Q: The target is a bacterial OmpA-like domain-containing protein: MKSSSSKVRIEGHCDERGTREYNLALGEKRANAVSELLQVNGVSSNSITTVSYGEEKPVAYGSNESSWSKNRRAVVKVL

The starting antibody Fv is: VH: QVQLKESGPGLVAPSQSLSITCTVSGFSLTKAFVNWVRQPPGKGLEWLGMITKKGTEIYNSALKSRLSISKDNSKSQVFLKMNSLHTDDTARYYCARSLTFYFDYWGQGTTLTVSS VL: DIQMTQSPASLSASVGETVTITCRASGNVDNFLAWYQQKQGKSPQLLVYYASIRADGVPSRFSGSGSGTQYSLKINSLQPEDFGSYYCQHDNSFPATFGGGTKLEIK

Backbone model:
């Protein structure tokens, strides 16, 4: 899937429900899940960095499932 | 190679406090979450809370007022304390590791009986 | 909170049969669903994570499937060592919750 020389950054995000501390942990879990899937597909763990932004970087606004589902995400960036 | 093991008091009277220790090996507590789960006799599993890599505690809201989770990274130990015990707190108590959205390794569990 | 409704609550089957256990979530869990096996007197052990990925060492007769709010665990060619209880679990939001369990007994 990825070259062994490439670095990948995975950014985990949440919707606004819950505490900020909880959402930092949840975003980290989300980034780790994507990291695990990349590793199952042959990407080296040494090539992957994860970070969590919790609820702090929304891409949709509104107190409804449509907006919340868009914010529950992990963003993969090839560096 | 990854192992978790719970140790606790076994039998405790109502209104007293529970203290259970989870000792881990094969991984660092700075690189994993540790969860506490209990199972009353003949019943299902209930998540109690977790402690993050950085030591932030997150609790099941139904039990939050009675629970405390802490850890000592250098001793590879995670601690669960529960105050004001009731007979319905009788259960097998587990610690379990997670890196993501599932618990990949579980301890064997320790049984707590709350009986007058 | 997302509630996990697991069915059936109990099940009897013979060696060699295929069984299916289902789990319905009260909200979308985005495939962040796991299955555990618990043999009597033992701790739960991970079988399947992310809805469909078998954990290391789990026989291929176990398979998970589903998406959204509907998930299944299928056990092909049931073996005597497969009896015990099975639980689904999500952790897509706070709090993590488990299904009520399915007790599988071998005839």
């Amino acid at each position: 899937m990825k070259s062994s020389s490439s670095k990948v950054r995975i950014e985990g995000h949440c919707d606004e429900r819950g505490t900020r501390e909880y959402n930092l942990a949840l975003g980290e879990k989300r980034a780790n899940a994507v990291s695990e899937l990349l590793q199952v597909n042959g990407v080296s763990s040494n090539s992957i960095t994860t970070v969590s932004y919790g609820e702090e970087k929304p891409v949709a606004y509104g107190s409804n499932e449509s907006s919340w589902s868009k914010n529950r995400r992990a963003v993969v960036k090839v560096l | 190679q990854v192992q978790l093991k719970e140790s606790g008091p076994g039998l405790v009277a109502p209104s007293q406090s529970l203290s259970i220790t989870c000792t881990v090996s094969g991984f660092s507590l700075t690189k994993a979450f540790v969860n506490w789960v209990r199972q009353p006799p003949g019943k299902g599993l209930e998540w109690l809370g977790m402690i993050t890599k950085k030591g932030t505690e997150i609790y099941n809201s139904a039990l939050k007022s009675r629970l405390s989770i802490s850890k000592d990274n250098s001793k590879s130990q995670v601690f669960l304390k529960m105050n004001s015990l009731h007979t319905d707190d009788t259960a097998r108590y587990y610690c379990a590791r997670s890196l993501t959205f599932y618990f990949d390794y579980w301890g064997q569990g320790t049984t707590l009986t709350v009986s007058s | 909170d997302i509630q996990m409704t697991q069915s059936p609550a109990s099940l009897s089957a013979s060696v060699g049969e295929t069984v299916t256990i289902t789990c319905r979530a009260s909200g979308n869990v985005d495939n962040f669903l796991a299955w555990y096996q618990q043999k009597q007197g033992k701790s739960p052990q991970l079988l399947v994570y992310y809805a469909s990925i078998r954990a290391d060492g789990v026989p291929s007769r176990f398979s998970g499937s589903g998406s959204g709010t509907q998930y299944s665990l299928k056990i092909n060619s049931l073996q005597p060592e497969d009896f015990g209880s099975y639980y689904c679990q999500h952790d897509n939001s706070f709090p993590a919750t488990f299904g009520g369990g399915t007790k599988l007994e071998i005839k």

Where do they meet?

A: Mostly along a target helix, from E21 to V40, and nearby loops. The antibody's heavy chain (HC) and light chain (LC), each numbered sequentially, meet charged target residues such as E28, K29 and E36, and pack against target Y22, A33 and L37. All structures and outcomes here are computed predictions, not laboratory measurements.

Q: LC D91, in CDR-L3, forms a salt bridge with target K29. Which binds more strongly, LC D91A or the starting design?

A: The starting design is predicted to be far stronger, and it stays. The mutant has no reliable pose. Alanine removes the carboxylate, probably leaving target K29 in the interface without a countercharge.

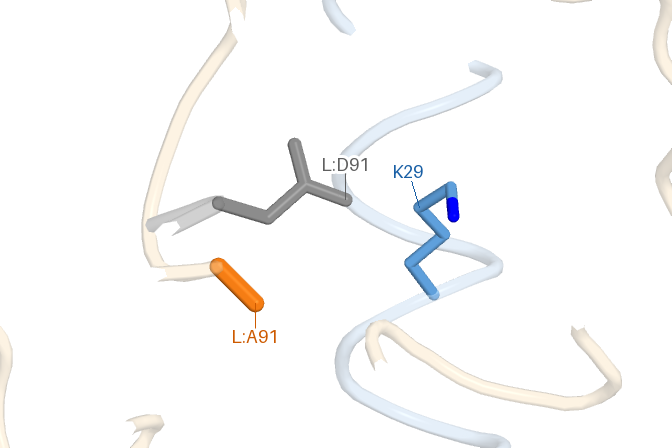
LC D91A beside target K29, with the old side chain gray, the new one orange and the target blue. Throughout, dashed lines are the polar contacts of just the one model drawn; the text goes by what most predictions agree on, which may be fewer bonds.

Q: HC K53 in CDR-H2 forms a salt bridge with target E28, and HC Y102 in CDR-H3 hydrogen-bonds to target E36. Does HC K53R/Y102I hold on more tightly?

A: Seemingly not; its predicted grip loosens. Its placement is uncertain. Arginine keeps the charge while isoleucine cannot make tyrosine's hydrogen bond, but either change could be responsible.

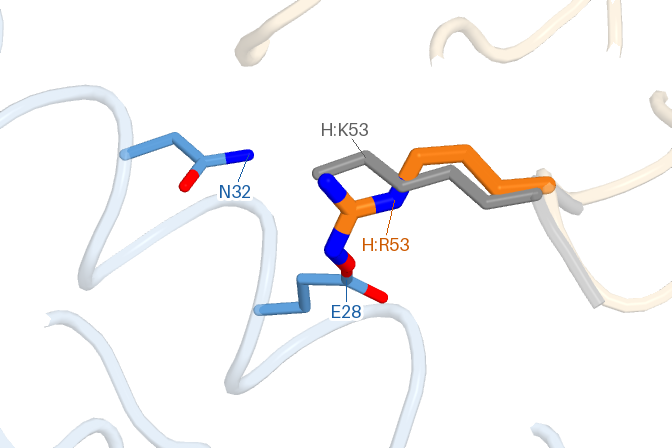
HC K53R with target E28 and N32.

Q: HC F33 in CDR-H1 rests against target E28 and K29, and HC S98 in CDR-H3 grazes that lysine. Would HC F33N/S98D be an upgrade?

A: No, a predicted downgrade, with no dependable pose. Losing the ring may cost packing, and aspartate may be too short to reach the lysine.

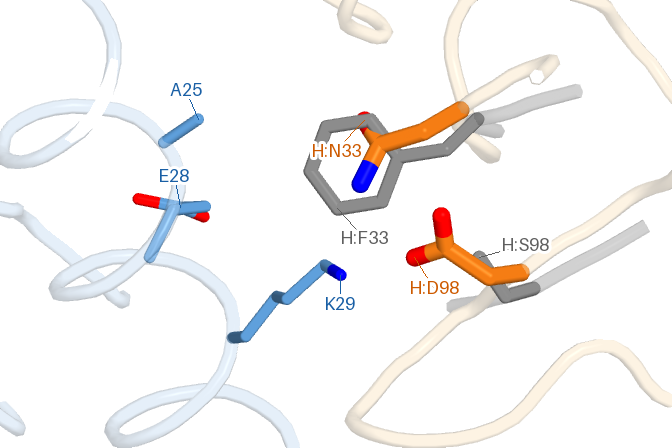
HC F33N/S98D with target A25, E28 and K29.

Q: In CDR-H3, HC T100 contacts target N32 and A33, and HC F101 covers target L26, K29, R30 and A33. Framework residue LC Y49 skims target E36. How does HC T100S/F101L with LC Y49R rank against the start?

A: The mutant appears stronger in the prediction and becomes the best design so far. HC S100 hydrogen-bonds to the backbone of target A33, HC L101 lies against target K29 and A33, and LC R49 forms a salt bridge with target E36. The new charge pair may help, as may a slimmer loop against the helix; their shares cannot be separated.

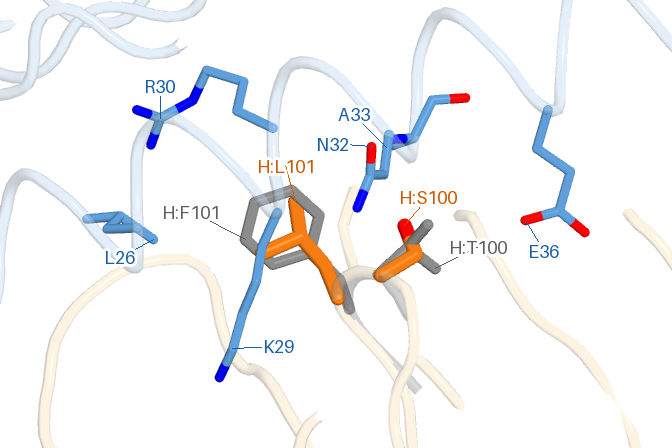
HC T100S/F101L with target L26, K29, R30, N32, A33 and E36.

Q: HC I58 in CDR-H2 and LC F94 in CDR-L3 both lean on target Y22, the latter also hydrogen-bonding to it through its own backbone. Does adding HC I58F with LC F94E tighten the hold?

A: Seemingly yes, by prediction, and both carry forward. HC F58 spans target E21 and Y22, while LC E94 stays against that tyrosine and hydrogen-bonds to the backbone and side chain of target T19. LC N28 also gains a hydrogen bond to target E65. These gains plausibly outweigh some packing lost elsewhere.

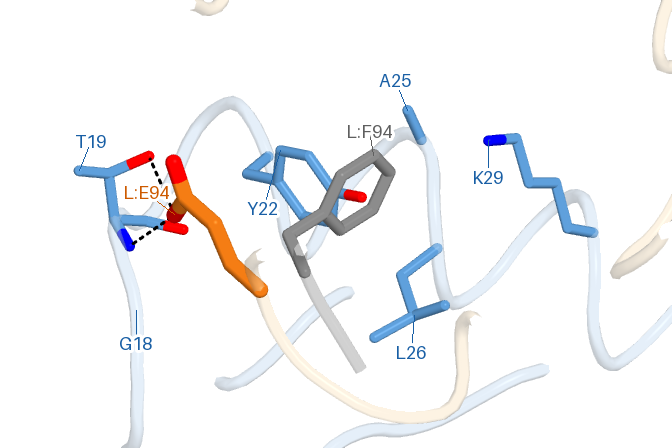
LC F94E with target T19, Y22 and their neighbours.

Q: HC S98 still only brushes target K29. Suppose someone swaps in HC S98E. Is that an upgrade?

A: Yes, a predicted upgrade, and it is kept. HC E98 lies along target K29 and forms a salt bridge with it, so glutamate's reach probably gives the lysine a second acidic partner. Nearby, HC S100 trades its bonds to the target backbone for packing and a hydrogen bond to target E36.

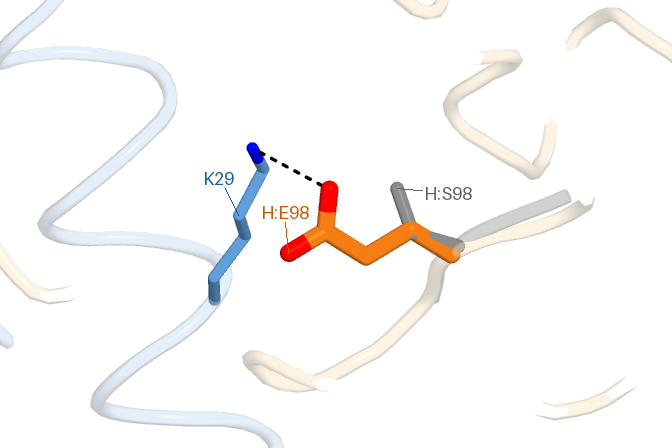
HC S98E with target K29.

Q: LC F32 in CDR-L1 sits on target A33. Which binds more strongly, LC F32Y or the best design so far?

A: Neither; they look equivalent in the model, so phenylalanine stays. Tyrosine touches target R30 as well as A33, but its hydroxyl gains no hydrogen bond to the target, suggesting that the ring does the work.

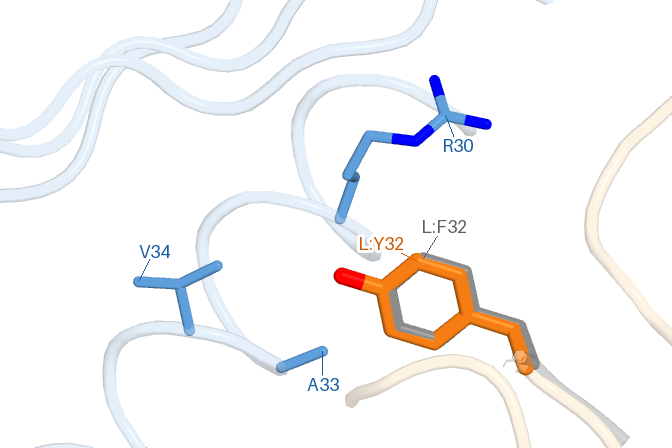
LC F32Y with target R30, A33 and V34.

Q: HC F33 now covers target A25, E28 and K29. Does HC F33Y hold on more tightly?

A: Seemingly not; its predicted grip stays similar, and the change is dropped. Tyrosine still covers target A25 and K29 but replaces packing against E28 with a hydrogen bond, apparently an even trade.

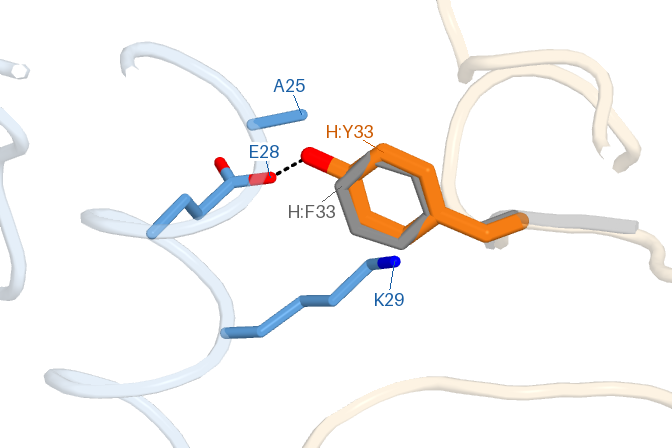
HC F33Y with target A25, E28 and K29.

Q: HC F58 contacts target E21 and Y22, HC S100 meets target N32, A33 and E36, and LC S93 in CDR-L3 grazes target Y22 and L26. Would HC F58Y/S100T with LC S93P improve binding?

A: No, a large predicted downgrade, without a trustworthy pose. Proline may distort the loop carrying LC D91 and E94, though the heavy-chain changes cannot be cleared.

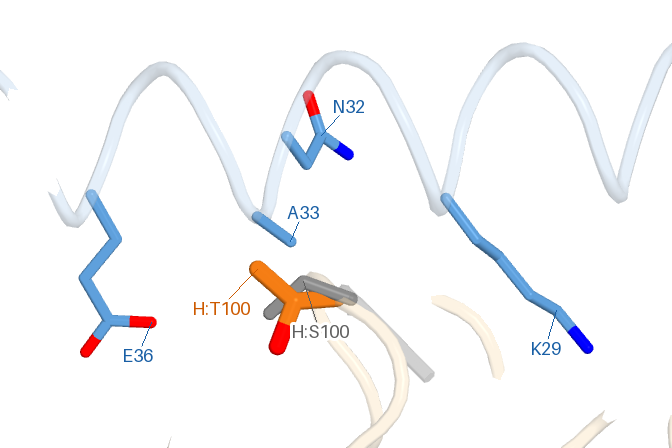
HC S100T with target K29, N32, A33 and E36.

Q: LC I53 in CDR-L2 hardly reaches target L37, LC N92 in CDR-L3 hydrogen-bonds to target R30, and LC E94 meets target T19 and Y22. How does LC I53F/N92S/E94Y rank against the best design so far?

A: They look equivalent in the prediction, so nothing is adopted. LC F53 settles on target L37, LC S92 keeps only its backbone bond to target R30, and LC Y94 retains target Y22 but loses T19. LC D91 loses its bond to target Y22. Added packing may offset the lost hydrogen bonds.

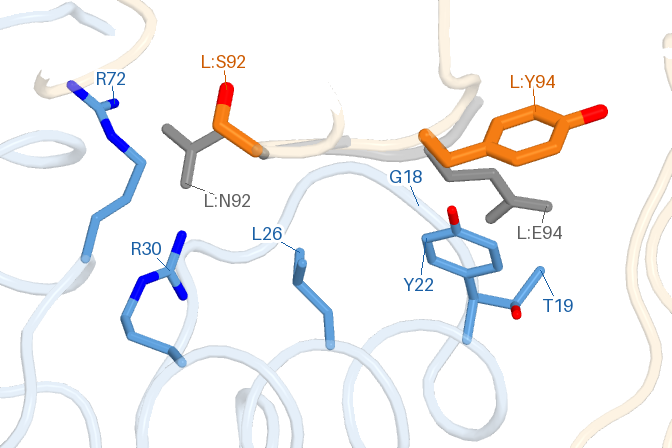
LC N92S/E94Y with target T19, Y22, R30 and their neighbours.

Q: HC E98 pairs with target K29, HC L101 lies against target K29 and R30, and LC E94 meets target T19 and Y22. Does HC E98L/L101V with LC E94S grip more tightly?

A: Seemingly not; its predicted grip loosens greatly, and no clear pose emerges. Removing the salt bridge to target K29 is a likely contributor, given the gain from HC S98E alone.

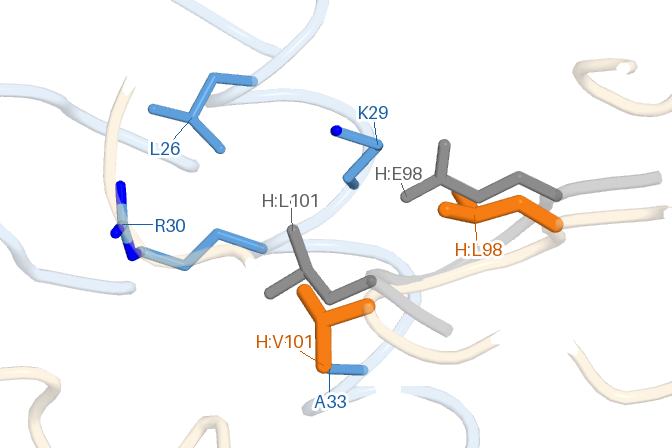
HC E98L/L101V with target L26, K29, R30 and A33.

Q: HC F33 and L101 both press on target K29, while LC E94 bonds to target T19. Would HC F33W/L101W with LC E94S be an upgrade?

A: No, a steep predicted downgrade. There is no reliable pose to explain it. Two tryptophans may crowd the helix, but LC E94S, shared with the previous mutant, could also matter.

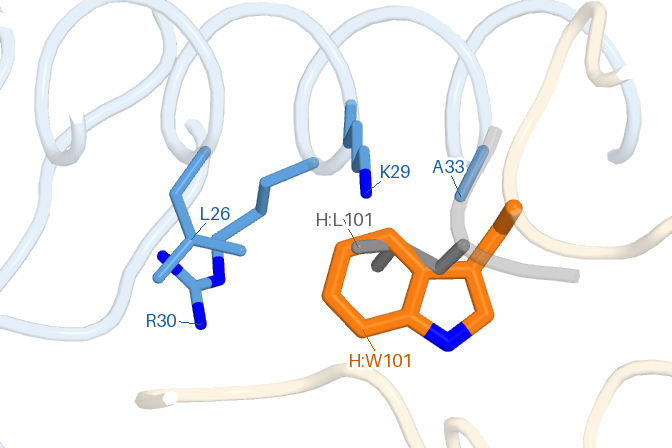
HC L101W with target L26, K29, R30 and A33.

Q: HC K53 pairs with target E28, and LC N92 bonds to target R30. Which is stronger, HC K53H with LC N92W or the best design so far?

A: The best design so far is predicted to bind more strongly. HC H53 offers target E28 only a hydrogen bond. LC W92 rests on target R30 and R72 but gives up its side-chain hydrogen bond, and LC D30 loses its salt bridge to target R72. Extra packing apparently does not repay the lost charge pairs.

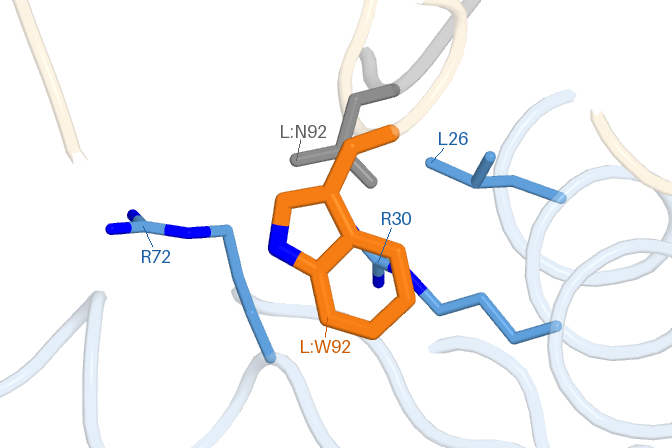
LC N92W with target L26, R30 and R72.

Q: LC I53 only skims target L37, as LC S93 does target Y22 and L26. Does LC I53R/S93N hold on more tightly?

A: Seemingly yes, as modelled, and both changes are kept. LC R53 lies against target L37, presumably using its long aliphatic stem, and LC N93 hydrogen-bonds to target D15 and R17. An amide both donates and accepts hydrogen bonds, which may suit this mixed-charge loop, though neither change is isolated.

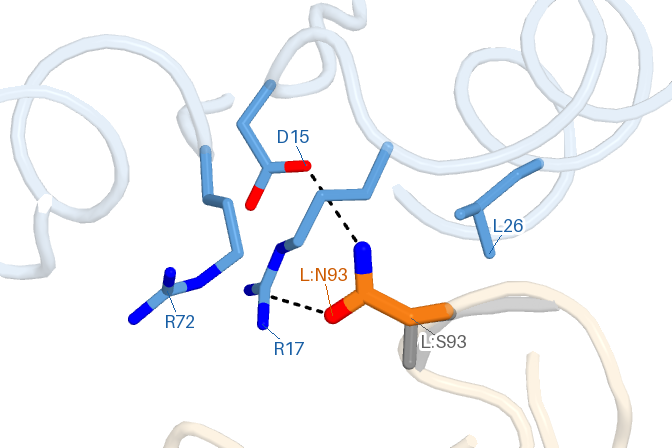
LC S93N with target D15, R17, L26 and R72.

Q: HC F58 covers target E21 and Y22, and HC Y102 touches and bonds to target E36. Suppose someone swaps in HC F58I/Y102D. Is that an upgrade?

A: No, a predicted downgrade. HC I58 reaches the same residues, but HC D102 makes no lasting contact, and LC R49 and Y50 lose packing against target E36. An acid near that glutamate may be repelled; the missing ring at HC 58 may also count.

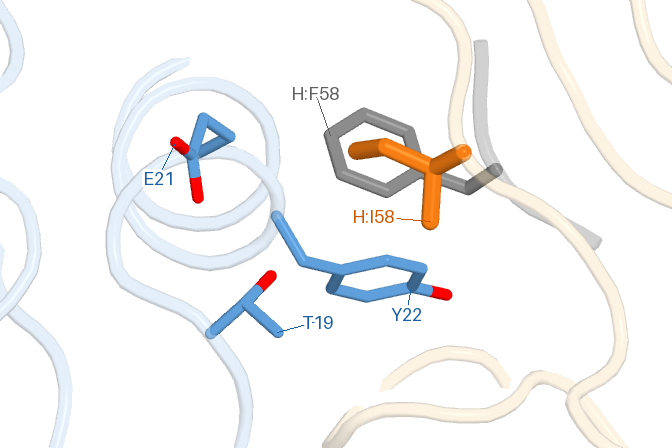
HC F58I with target T19, E21 and Y22.

Q: HC M50 in CDR-H2 touches target Y22, while HC E98 and LC D91 both pair with target K29. How does HC M50I/E98Q with LC D91G rank?

A: The best design so far is predicted to be far stronger. HC Q98 still lies along target K29 but lacks the charge, HC I50 only grazes that lysine, and LC G91 just brushes target L26. Losing both salt bridges is the likeliest cause.

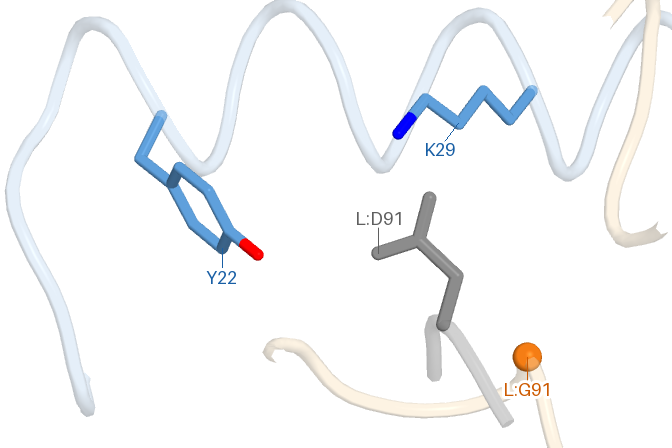
LC D91G with target Y22 and K29.

Q: LC N93 hydrogen-bonds to target D15 and R17. Does LC N93R hold on more tightly?

A: Seemingly not; its predicted grip stays similar, so asparagine remains. Arginine loses those bonds and lies against target R17, bringing like charges close. The contacts do not explain why this costs so little.

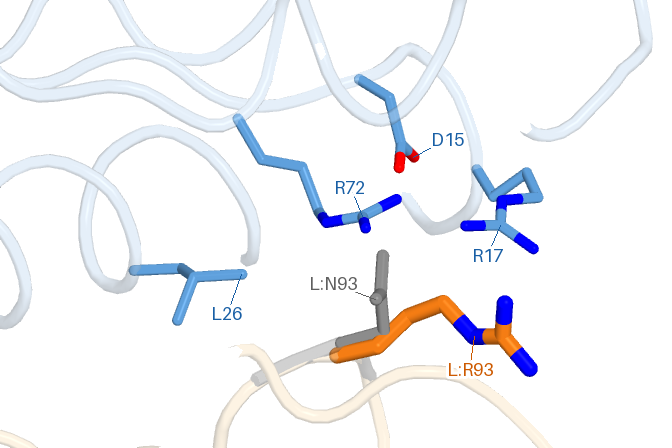
LC N93R with target D15, R17, L26 and R72.

Q: Which design is best overall?

A: The one carrying HC I58F/S98E/T100S/F101L and LC Y49R/I53R/S93N/F94E. It has a confidently modelled interface and is predicted to bind far better than the start: VH: QVQLKESGPGLVAPSQSLSITCTVSGFSLTKAFVNWVRQPPGKGLEWLGMITKKGTEFYNSALKSRLSISKDNSKSQVFLKMNSLHTDDTARYYCARELSLYFDYWGQGTTLTVSS VL: DIQMTQSPASLSASVGETVTITCRASGNVDNFLAWYQQKQGKSPQLLVRYASRRADGVPSRFSGSGSGTQYSLKINSLQPEDFGSYYCQHDNNEPATFGGGTKLEIK

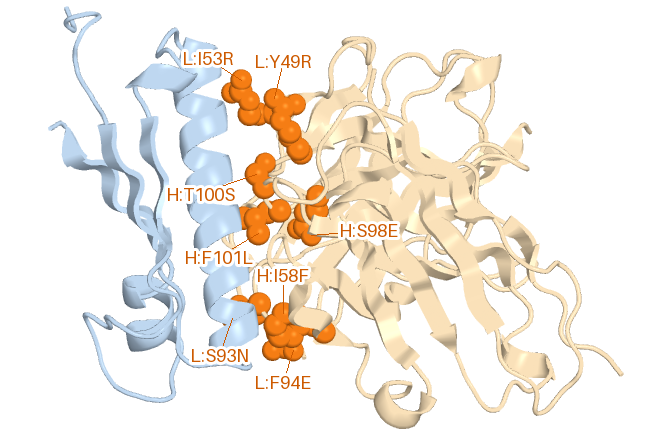
The final complex, with the target pale blue, the binder pale orange and side chains that differ from the start as orange spheres.

Q: What does this target want from a binder?

A: Above all, the predictions favor acids around target K29: aspartate at LC 91 and glutamate at HC 98, each supported by a single change. With less direct evidence, they favor HC K53 opposite target E28, LC D30 opposite target R72, and LC R49 and HC Y102 around target E36.

For packing, phenylalanine or tyrosine serves at HC 33 and LC 32. Grouped changes support HC F58 over target Y22, compact HC S100 and L101 against the helix, LC R53 on target L37, and polar LC N93 and E94 toward the target loop from D15 to T19, although those last positions tolerate alternatives.

The predictions argue against stripping the acidic partners from target K29. More tentatively, because these changes come with others, they disfavor tryptophans at HC 33 and 101, proline at LC 93, and replacing HC Y102 with isoleucine or aspartate.